The target is the bacteriophage CI repressor N-terminal domain-containing protein from Aliidiomarina.

Target sequence: MANSKKFSLTLADVLQRAAQASGKSQDADLGRWLGVSKSSMNNWKVRGTIPYKSVVPALVEHRVSLDWFFAPDVAFRRPTIDYDKILAAGPSGIAEKLSDIPSIVEHLTHVLQERGALVNERNLNYLYAVYTAVHDASERERAIHGLATVLADDEGMA

Starting minibinder: SKESDSSKIILKVLKKKLEKKLKKEAKGNPEAEEILREYEKIVSDDDDENSPEEFDKLLEKVNSKGPDETVKIFKIILKLLFYIEDLLKKN

Predicted complex (target, then binder):
């Protein structure tokens, strides 16, 4: 079903929600909150254009939800990495596809390989959870290596 | 905050799997079964407060057994379980 709801946003909507988010009611105060000059504000109003280049950074700086600000009635999803596809390619394919992912995952992959454990999403998730939770670097390395050793010993640890 | 919640879920799953393997490794070894019972006692008493001293005492007891290869995996699992338990308490 290729039925999509049309995105509809006016400058009036933008200014109204900026006023809501900032607690400001006057244009001078809104301009200051958005980090823009009074002349820029006047130009926007005359042309009826939405200054996304100015608005987006201001919202981020003020920690205002972009989802709420631009499309409050839409439920958004956060994209996820499909590790199943990456891991299904096998060890050599994993190395090639990992070029675009965080260095932590690359390190954990090497730890699994070094200890003779399977390189798969389950084991990477186990190592990652421990890696991110242990603050001391020395303890962290011992913990992930210890876990990889256990994972290698029990091939069917499911 | 979302990543923290996901890590906590994965740690809980890992804890359960490690406890199962700990029981498997202790089977048939009376000293390991004793240590397993002490671990279970520490963890069950942990609803209110957890004593790091009880953890350290148990690890010292395990380490005093020497470098027995049949106990090596048991020791690793036990250390991992205490790391995970401590991490789950901080959230």
């Amino acid at each position: 079903m290729a039925n999509s709801k049309k995105f509809s946003l006016t400058l009036a909507d933008v200014l109204q929600r900026a006023a809501q988010a900032s607690g400001k009611s006057q244009d001078a105060d809104l301009g200051r909150w958005l980090g823009v000059s009074k002349s820029s504000m006047n130009n926007w109003k005359v042309r009826g254009t939405i200054p996304y280049k100015s608005v987006v950074p201001a919202l981020v700086e003020h920690r205002v939800s972009l989802d709420w600000f631009f499309a409050p009635d839409v439920a958004f999803r956060r994209p996820t990495i499909d590790y199943d596809k990456i891991l299904a390619a096998g060890p050599s394919g994993i190395a090639e596809k990992l070029s675009d992912i965080p260095s932590i995952v690359e390190h954990l992959t090497h730890v699994l390989q070094e200890r003779g454990a399977l390189v798969n999403e389950r084991n990477l998730n186990y190592l990652y959870a421990v890696y991110t939770a242990v603050h001391d670097a020395s303890e962290r390395e011992r913990a992930i290596h210890g876990l990889a050793t256990v994972l290698a010993d029990d091939e069917g640890m499911a | 905050s979302k990543e923290s919640d996901s890590s906590k879920i994965i740690l809980k799953v890992l804890k359960k799997k490690l406890e199962k393997k700990l029981k498997k490794e202790a089977k048939g070894n009376p000293e390991a079964e004793e240590i397993l019972r002490e671990y279970e006692k520490i963890v069950s008493d942990d609803d209110d407060e957890n004593s790091p001293e009880e953890f350290d005492k148990l690890l010292e007891k395990v380490n005093s057994k020497g470098p027995d290869e049949t106990v090596k995996i048991f020791k690793i699992i036990l250390k991992l379980l205490f790391y995970i338990e401590d991490l789950l308490k901080k959230n």

Every structure and outcome below is a computed prediction, and none has been measured in the lab.

Would methionine in place of Lys17, together with alanine in place of Leu80, be a step backward for this binder? Lys17, on helix 1, touches the target's Tyr126, Met157 and Ala158 and hydrogen-bonds to the Ala158 backbone. Leu80, on helix 4, rests against the target's Ala143 and Leu147.

Result: Yes, predicted binding worsens sharply, and the mutant has no reliable docked position. Methionine cannot make lysine's hydrogen bond and alanine removes much of a hydrophobic contact, so either could be responsible.

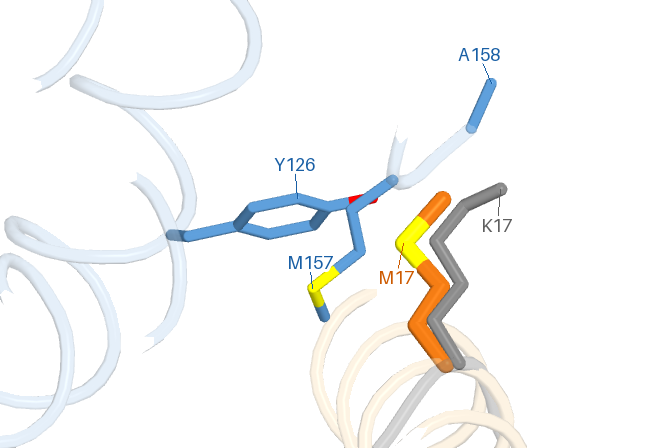
Methionine in place of Lys17, overlaid on the earlier pose near Tyr126, Met157 and Ala158, with the old side chain gray, the new one orange and target residues blue. Each close-up shows one of several predicted models, with close polar atoms joined by dashes; only those that persist from model to model count as bonds in the text.

Is methionine in place of Leu11, plus phenylalanine in place of Leu87, an upgrade? Leu11 on helix 1 touches the target's Ala129, and Leu87 on helix 4 touches its Ala133.

Result: Yes, a predicted upgrade, and this mutant becomes the current lead. Met11 reaches the target's Val130 as well as Ala129, and Phe87 stays on Ala133, although the binder's Lys21 loses its salt bridge to Asp154. Fuller coverage of this nonpolar patch may explain the gain, but the replacements cannot be credited separately.

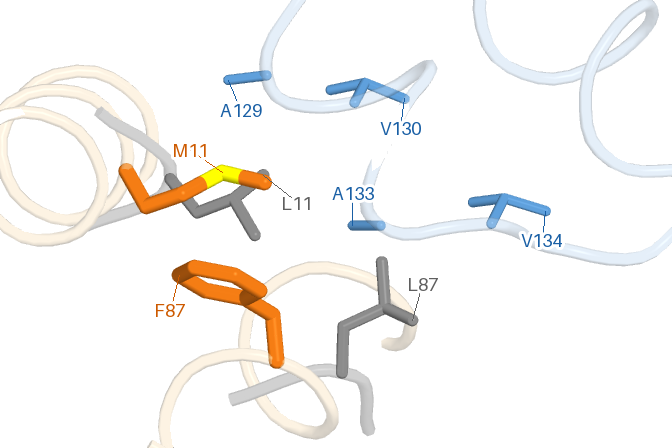
Methionine at 11 and phenylalanine at 87, with the target's Ala129, Val130, Ala133 and Val134.

The next mutant has valine in place of both Leu14 and Tyr83. Leu14 lies against the target's Tyr126 and Leu147, while Tyr83 touches its Val134 and Ala143 and hydrogen-bonds to Glu139. Claim: mutant and current lead are predicted to bind about equally. True or false?

Result: False; the mutant is predicted to bind far worse, with no convincing pose. Valine is shorter and less suited to helices, so it may leave gaps at either site.

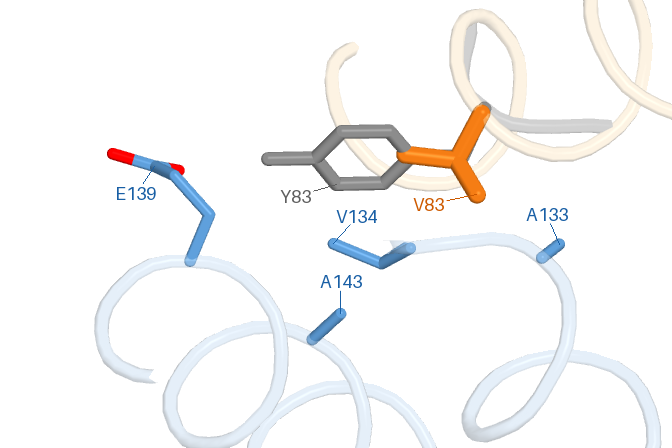
Valine in place of Tyr83, with the target's Ala133, Val134, Glu139 and Ala143.

If we put threonine in place of Glu3 and leucine in place of Phe87, does the modelled binder hold on any differently? Glu3 has no lasting target contact, and Phe87 covers the target's Ala133.

Result: Yes, it loses some hold in the prediction. Leu87 still touches Ala133, but the binder shifts: its Ile10 leaves the target's Asn125 and its Leu18 meets Met157. Losing the broad ring is a plausible cause, though Thr3 may contribute.

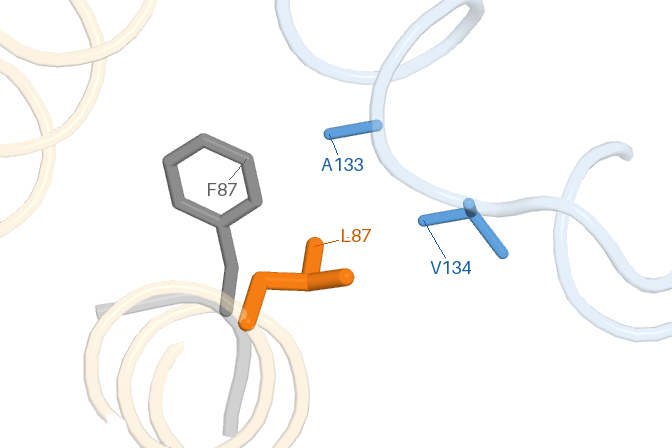
Leucine in place of Phe87 near the target's Ala133 and Val134, with the old binder overlaid on the new pose.

Which label fits aspartate in place of Ser7 with leucine in place of Lys24: beneficial, detrimental or neutral? Both original residues sit on helix 1 without consistently touching the target.

Result: Detrimental, and strongly so in the prediction, which finds no dependable pose. Lost contacts cannot explain this. Both replacements make the binder more negative, which may sit badly with the acidic residues around the target site.

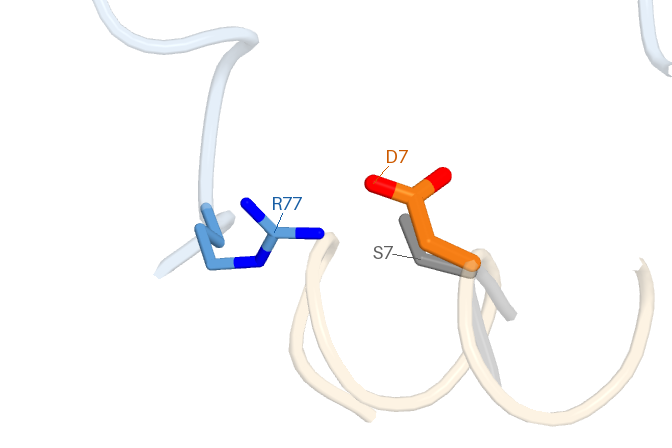
Aspartate in place of Ser7, overlaid on the earlier pose with the target's Arg77.

Would methionine in place of Lys17, with leucine in place of Tyr83, set the binder back? In the current lead, Lys17 touches the target's Tyr126, and Tyr83 contacts its Val134, Ala143 and Glu139.

Result: No, predicted binding more or less stands still, and the lead is unchanged. Met17 only grazes the target's Tyr126 and Leu151, and Leu83 keeps just Val134. The hydrogen bond to Glu139 therefore looks dispensable, and the tolerance of Met17 casts suspicion on Ala80 in the first mutant.

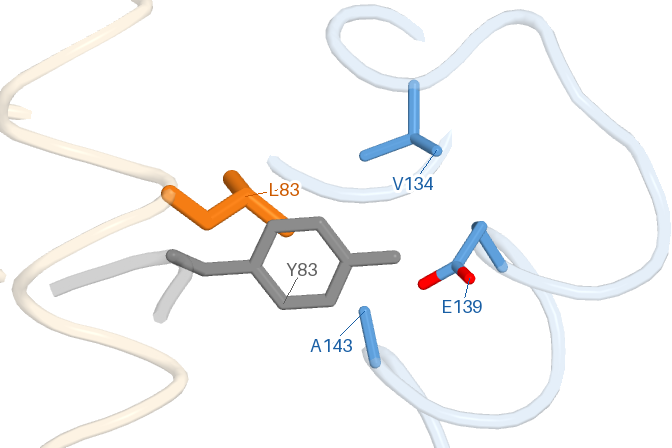
Leucine in place of Tyr83, with the target's Val134, Glu139 and Ala143.

Is glutamate in place of Ser7, on its own, an upgrade? The serine makes no regular contact with the target.

Result: No, a steep predicted downgrade, without a trustworthy pose. This time position 7 is solely responsible. Both acidic side chains have now fared badly here, suggesting that negative charge is unwelcome, though no contact shows why.

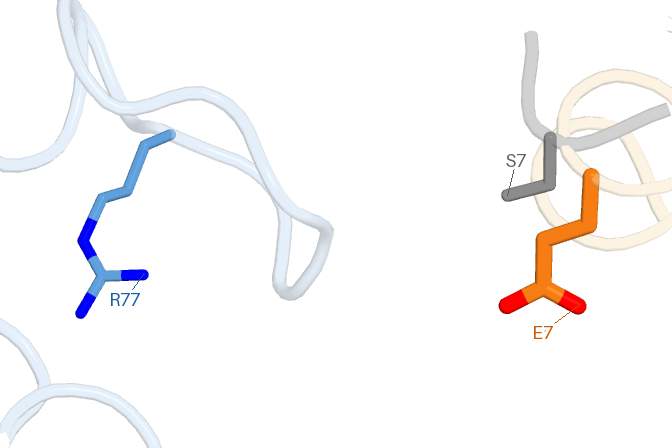
Glutamate in place of Ser7, with the target's Arg77.

Now take aspartate in place of Glu3 and glutamine in place of Met11. Glu3 stays clear of the target, while Met11 lies on its Ala129 and Val130. True or false: predicted binding stays about the same?

Result: False; it is far worse, and the model cannot place the binder with confidence. A polar amide probably suits that hydrophobic patch poorly, although Asp3 cannot be cleared.

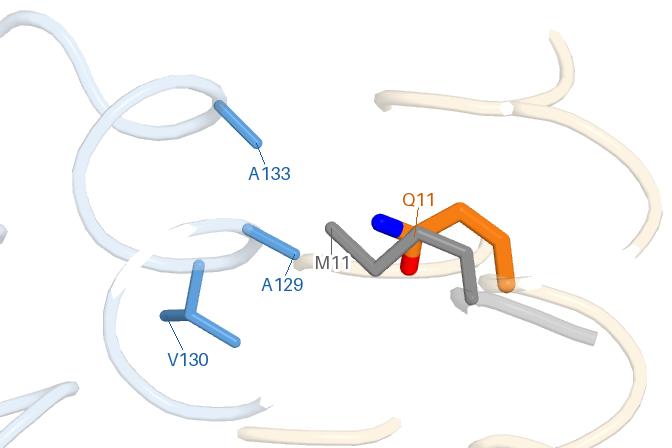
Glutamine in place of Met11, overlaid on the earlier pose with the target's Ala129, Val130 and Ala133.

With leucine in place of Lys21 and tyrosine in place of Phe87, does the predicted grip change? Lys21 forms a salt bridge with the target's Asp153, and Phe87 sits on its Ala133.

Result: Yes, the modelled grip weakens greatly, leaving no clear docking arrangement. Leucine cannot pair with aspartate, and tyrosine brings a hydroxyl to a nonpolar spot. Either might do the damage.

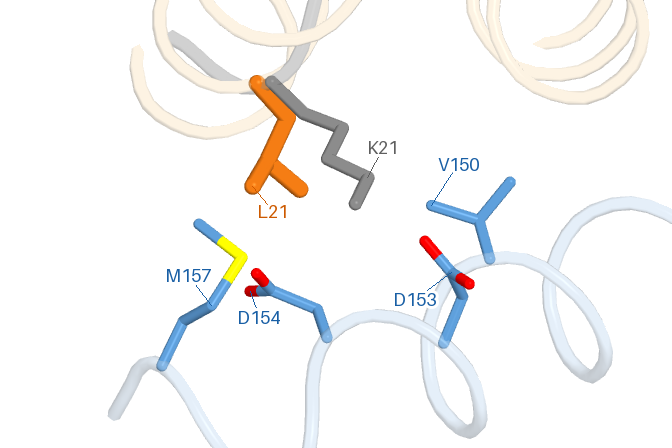
Leucine in place of Lys21, overlaid on the earlier pose with the target's Val150, Asp153, Asp154 and Met157.

Is aspartate in place of Glu3, with alanine in place of Leu80, beneficial, detrimental or neutral? Glu3 has no fixed partner, whereas Leu80 meets the target's Ala143 and Leu147.

Result: Heavily detrimental in the prediction, with no credible pose. Both mutants carrying Ala80 have fared this way, which suggests a methyl group is too small here, though neither tests it alone.

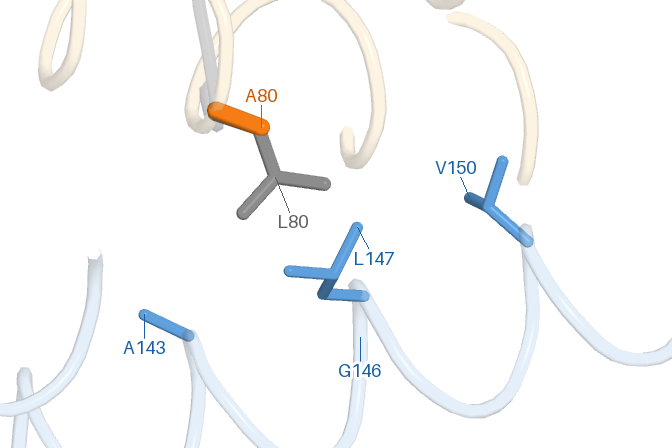
Alanine in place of Leu80, overlaid on the earlier pose with the target's Ala143, Gly146, Leu147 and Val150.

Would asparagine in place of Leu80 and lysine in place of Tyr83 be a step backward? These helix 4 neighbors share the target's Ala143; Leu80 also touches Leu147, and Tyr83 reaches Val134 and Glu139.

Result: Yes, a long step back in predicted binding, and the pose is uncertain. Lysine could in principle pair with Glu139, but burying polar groups against this mostly greasy surface probably costs more.

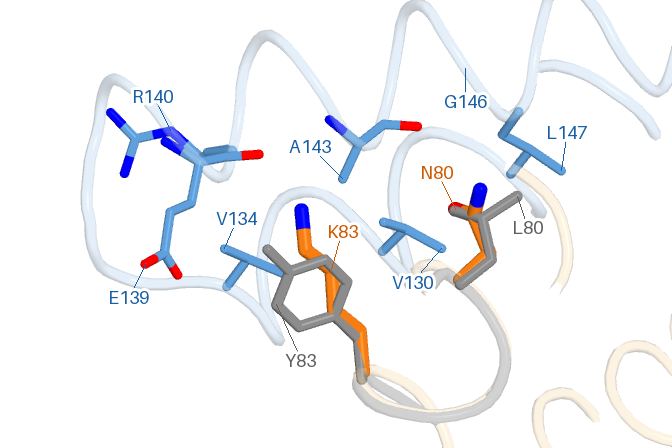
Asparagine at 80 and lysine at 83, overlaid on the earlier pose near the target's Val134, Glu139, Ala143 and Leu147.

Is glutamine in place of Ser7 an upgrade? The short serine still has no stable partner on the target.

Result: Yes, the model calls it an upgrade, and the mutant becomes the current lead. Gln7 rests against the target's Ala129. Glutamine is nearly the same shape as glutamate, so the likely advantage is extra reach without negative charge.

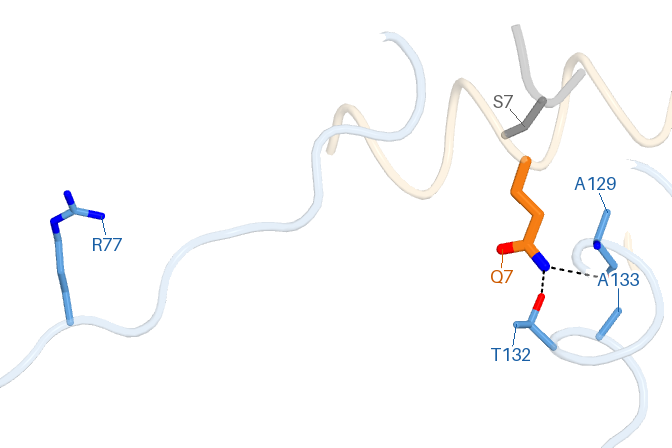
Glutamine in place of Ser7, with the target's Arg77, Ala129, Thr132 and Ala133.

Consider alanine in place of Ser44 and leucine in place of Phe87. Ser44, on helix 2, does not engage the target, while Phe87 touches its Ala133. Claim: this mutant roughly matches the current lead in predicted binding. True or false?

Result: False; it is predicted to bind much worse. Leu87 keeps Ala133, but the binder's Tyr83 loses the target's Val134. Two mutants restoring Leu87 have now lost ground, which points to the ring's value, although each carries another replacement.

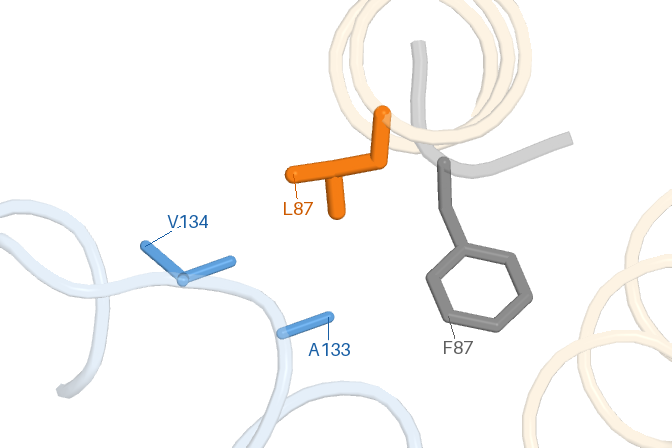
Leucine in place of Phe87, with the target's Ala133 and Val134.

If we swap in lysine in place of Ser6 and histidine in place of Leu80, does the modelled hold differ? Ser6 has no steady contact, and Leu80 nestles against the target's Ala143 and Leu147.

Result: Yes, the predicted hold is far weaker, and no pose is well supported. Histidine's rigid, polar ring probably fits leucine's hydrophobic seat badly, though Lys6 may also matter.

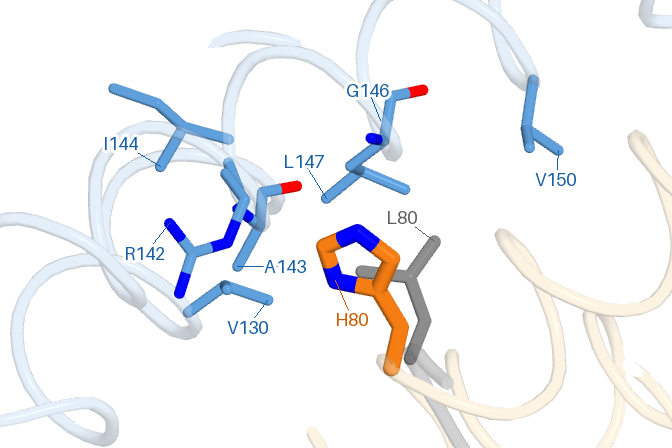
Histidine in place of Leu80, overlaid on the earlier pose near the target's Ala143, Gly146, Leu147 and Val150.

How would you label lysine in place of Glu25: beneficial, detrimental or neutral? Glu25, on helix 1, sits close to the target's Asp153, which carries the same charge.

Result: Neutral in the prediction, so Glu25 stays. Lys25 turns the repulsion into a salt bridge with Asp153, yet brings no clear gain. Perhaps water screens these charges enough that the pairing matters little.

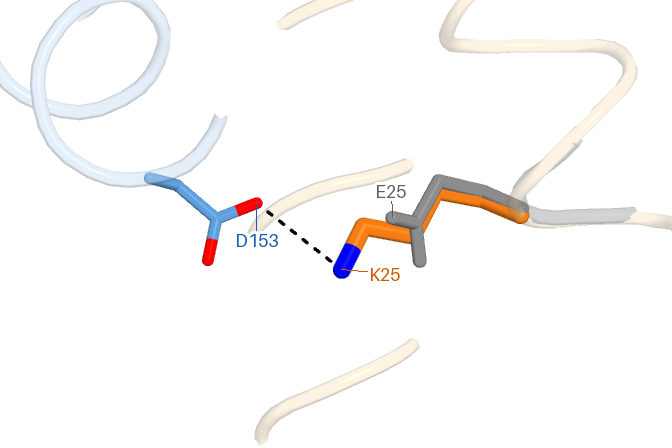
Lysine in place of Glu25 beside the target's Asp153, with the old binder overlaid on the new pose.

Would alanine in place of Val13 and aspartate in place of Asn50 cost the binder ground? Val13 on helix 1 touches the target's Tyr126, and Asn50 on helix 3 makes no lasting contact.

Result: No, predicted binding is about level, and the lead stays. Ala13 only brushes Tyr126, Asp50 remains unengaged, and the binder's Lys17 picks up the target's Leu151. Val13 seems to be a peripheral contact.

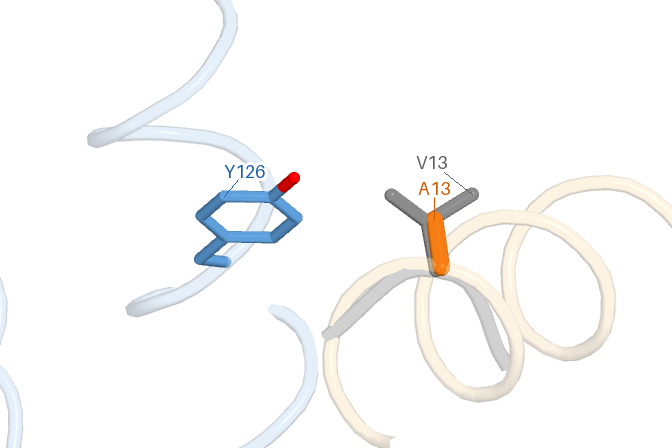
Alanine in place of Val13, with the target's Tyr126.

Is leucine in place of Glu3, with tyrosine in place of Ile73, an upgrade? Glu3 has no regular partner, and Ile73 on helix 4 leans on the target's Asp153.

Result: No, a large predicted downgrade, with no reliable pose. Tyrosine may crowd the surface around Asp153, or Leu3 may disturb the start of helix 1. The contacts cannot settle which.

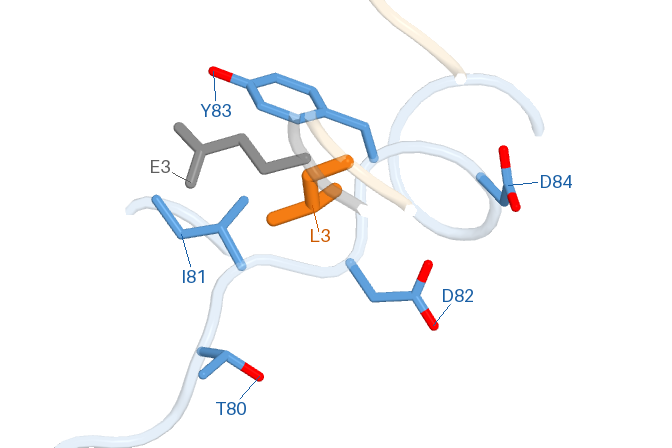
Leucine in place of Glu3, overlaid on the earlier pose with the target's Thr80, Ile81, Asp82, Tyr83 and Asp84.

Take leucine in place of Met11 and valine in place of Ile77. Met11 touches the target's Ala129 and Val130, and Ile77 on helix 4 touches its Val150. True or false: mutant and current lead are predicted to bind about equally?

Result: False; the mutant is predicted to bind better and becomes the current lead. Both new residues keep those partners. The binder's Leu18 gains the target's Met157 and its Tyr83 regains Glu139, hydrogen bond included, while Val13 leaves Tyr126. The helices may settle more snugly, but neither replacement earns the credit alone.

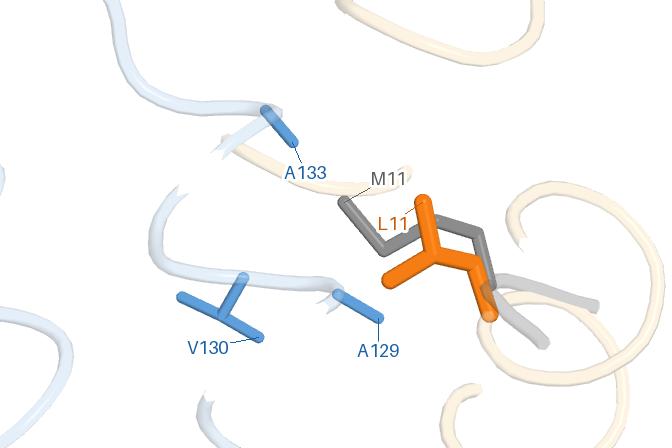
Leucine in place of Met11, with the target's Ala129, Val130 and Ala133.

That mutant is the best design overall, with a confidently modelled interface and far better predicted binding than the start. It carries Gln7, Val77 and Phe87, with position 11 back to leucine.

Final sequence: SKESDSQKIILKVLKKKLEKKLKKEAKGNPEAEEILREYEKIVSDDDDENSPEEFDKLLEKVNSKGPDETVKIFKIVLKLLFYIEDFLKKN

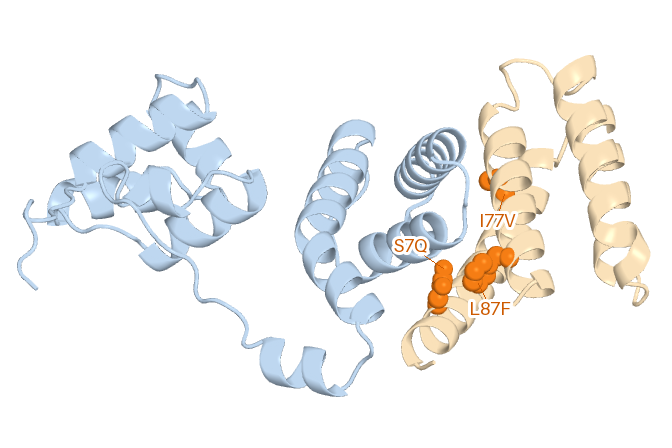
The final complex, with the target pale blue, the binder pale orange and side chains that differ from the start as orange spheres.

For this target, the predictions favor a hydrophobic face built from binder helices 1 and 4. On helix 1, Ile10, Leu11 and Leu14 cover the target's Tyr126, Ala129, Val130 and Leu147, with methionine also acceptable at 11. On helix 4, Ile76 and Val77 meet the target's Val150, Leu80 sits on Ala143 and Leu147, and Phe87 covers Ala133. Position 83 appears to need a sizeable hydrophobic side chain, tyrosine or leucine.

At the edges, the predictions favor neutral glutamine at binder position 7, which in the final model hydrogen-bonds to the target's Thr132 and the Ala129 backbone. They also support keeping Lys21, which pairs with the target's Asp153 and Asp154. Binder positions 13, 17 and 25 look more forgiving.

The clearest thing to avoid is negative charge at binder position 7. On the evidence of paired replacements, the predictions also disfavor small or polar residues at 80, glutamine at 11, valine at 14 or 83, lysine at 83, tyrosine at 73 and giving up phenylalanine at 87.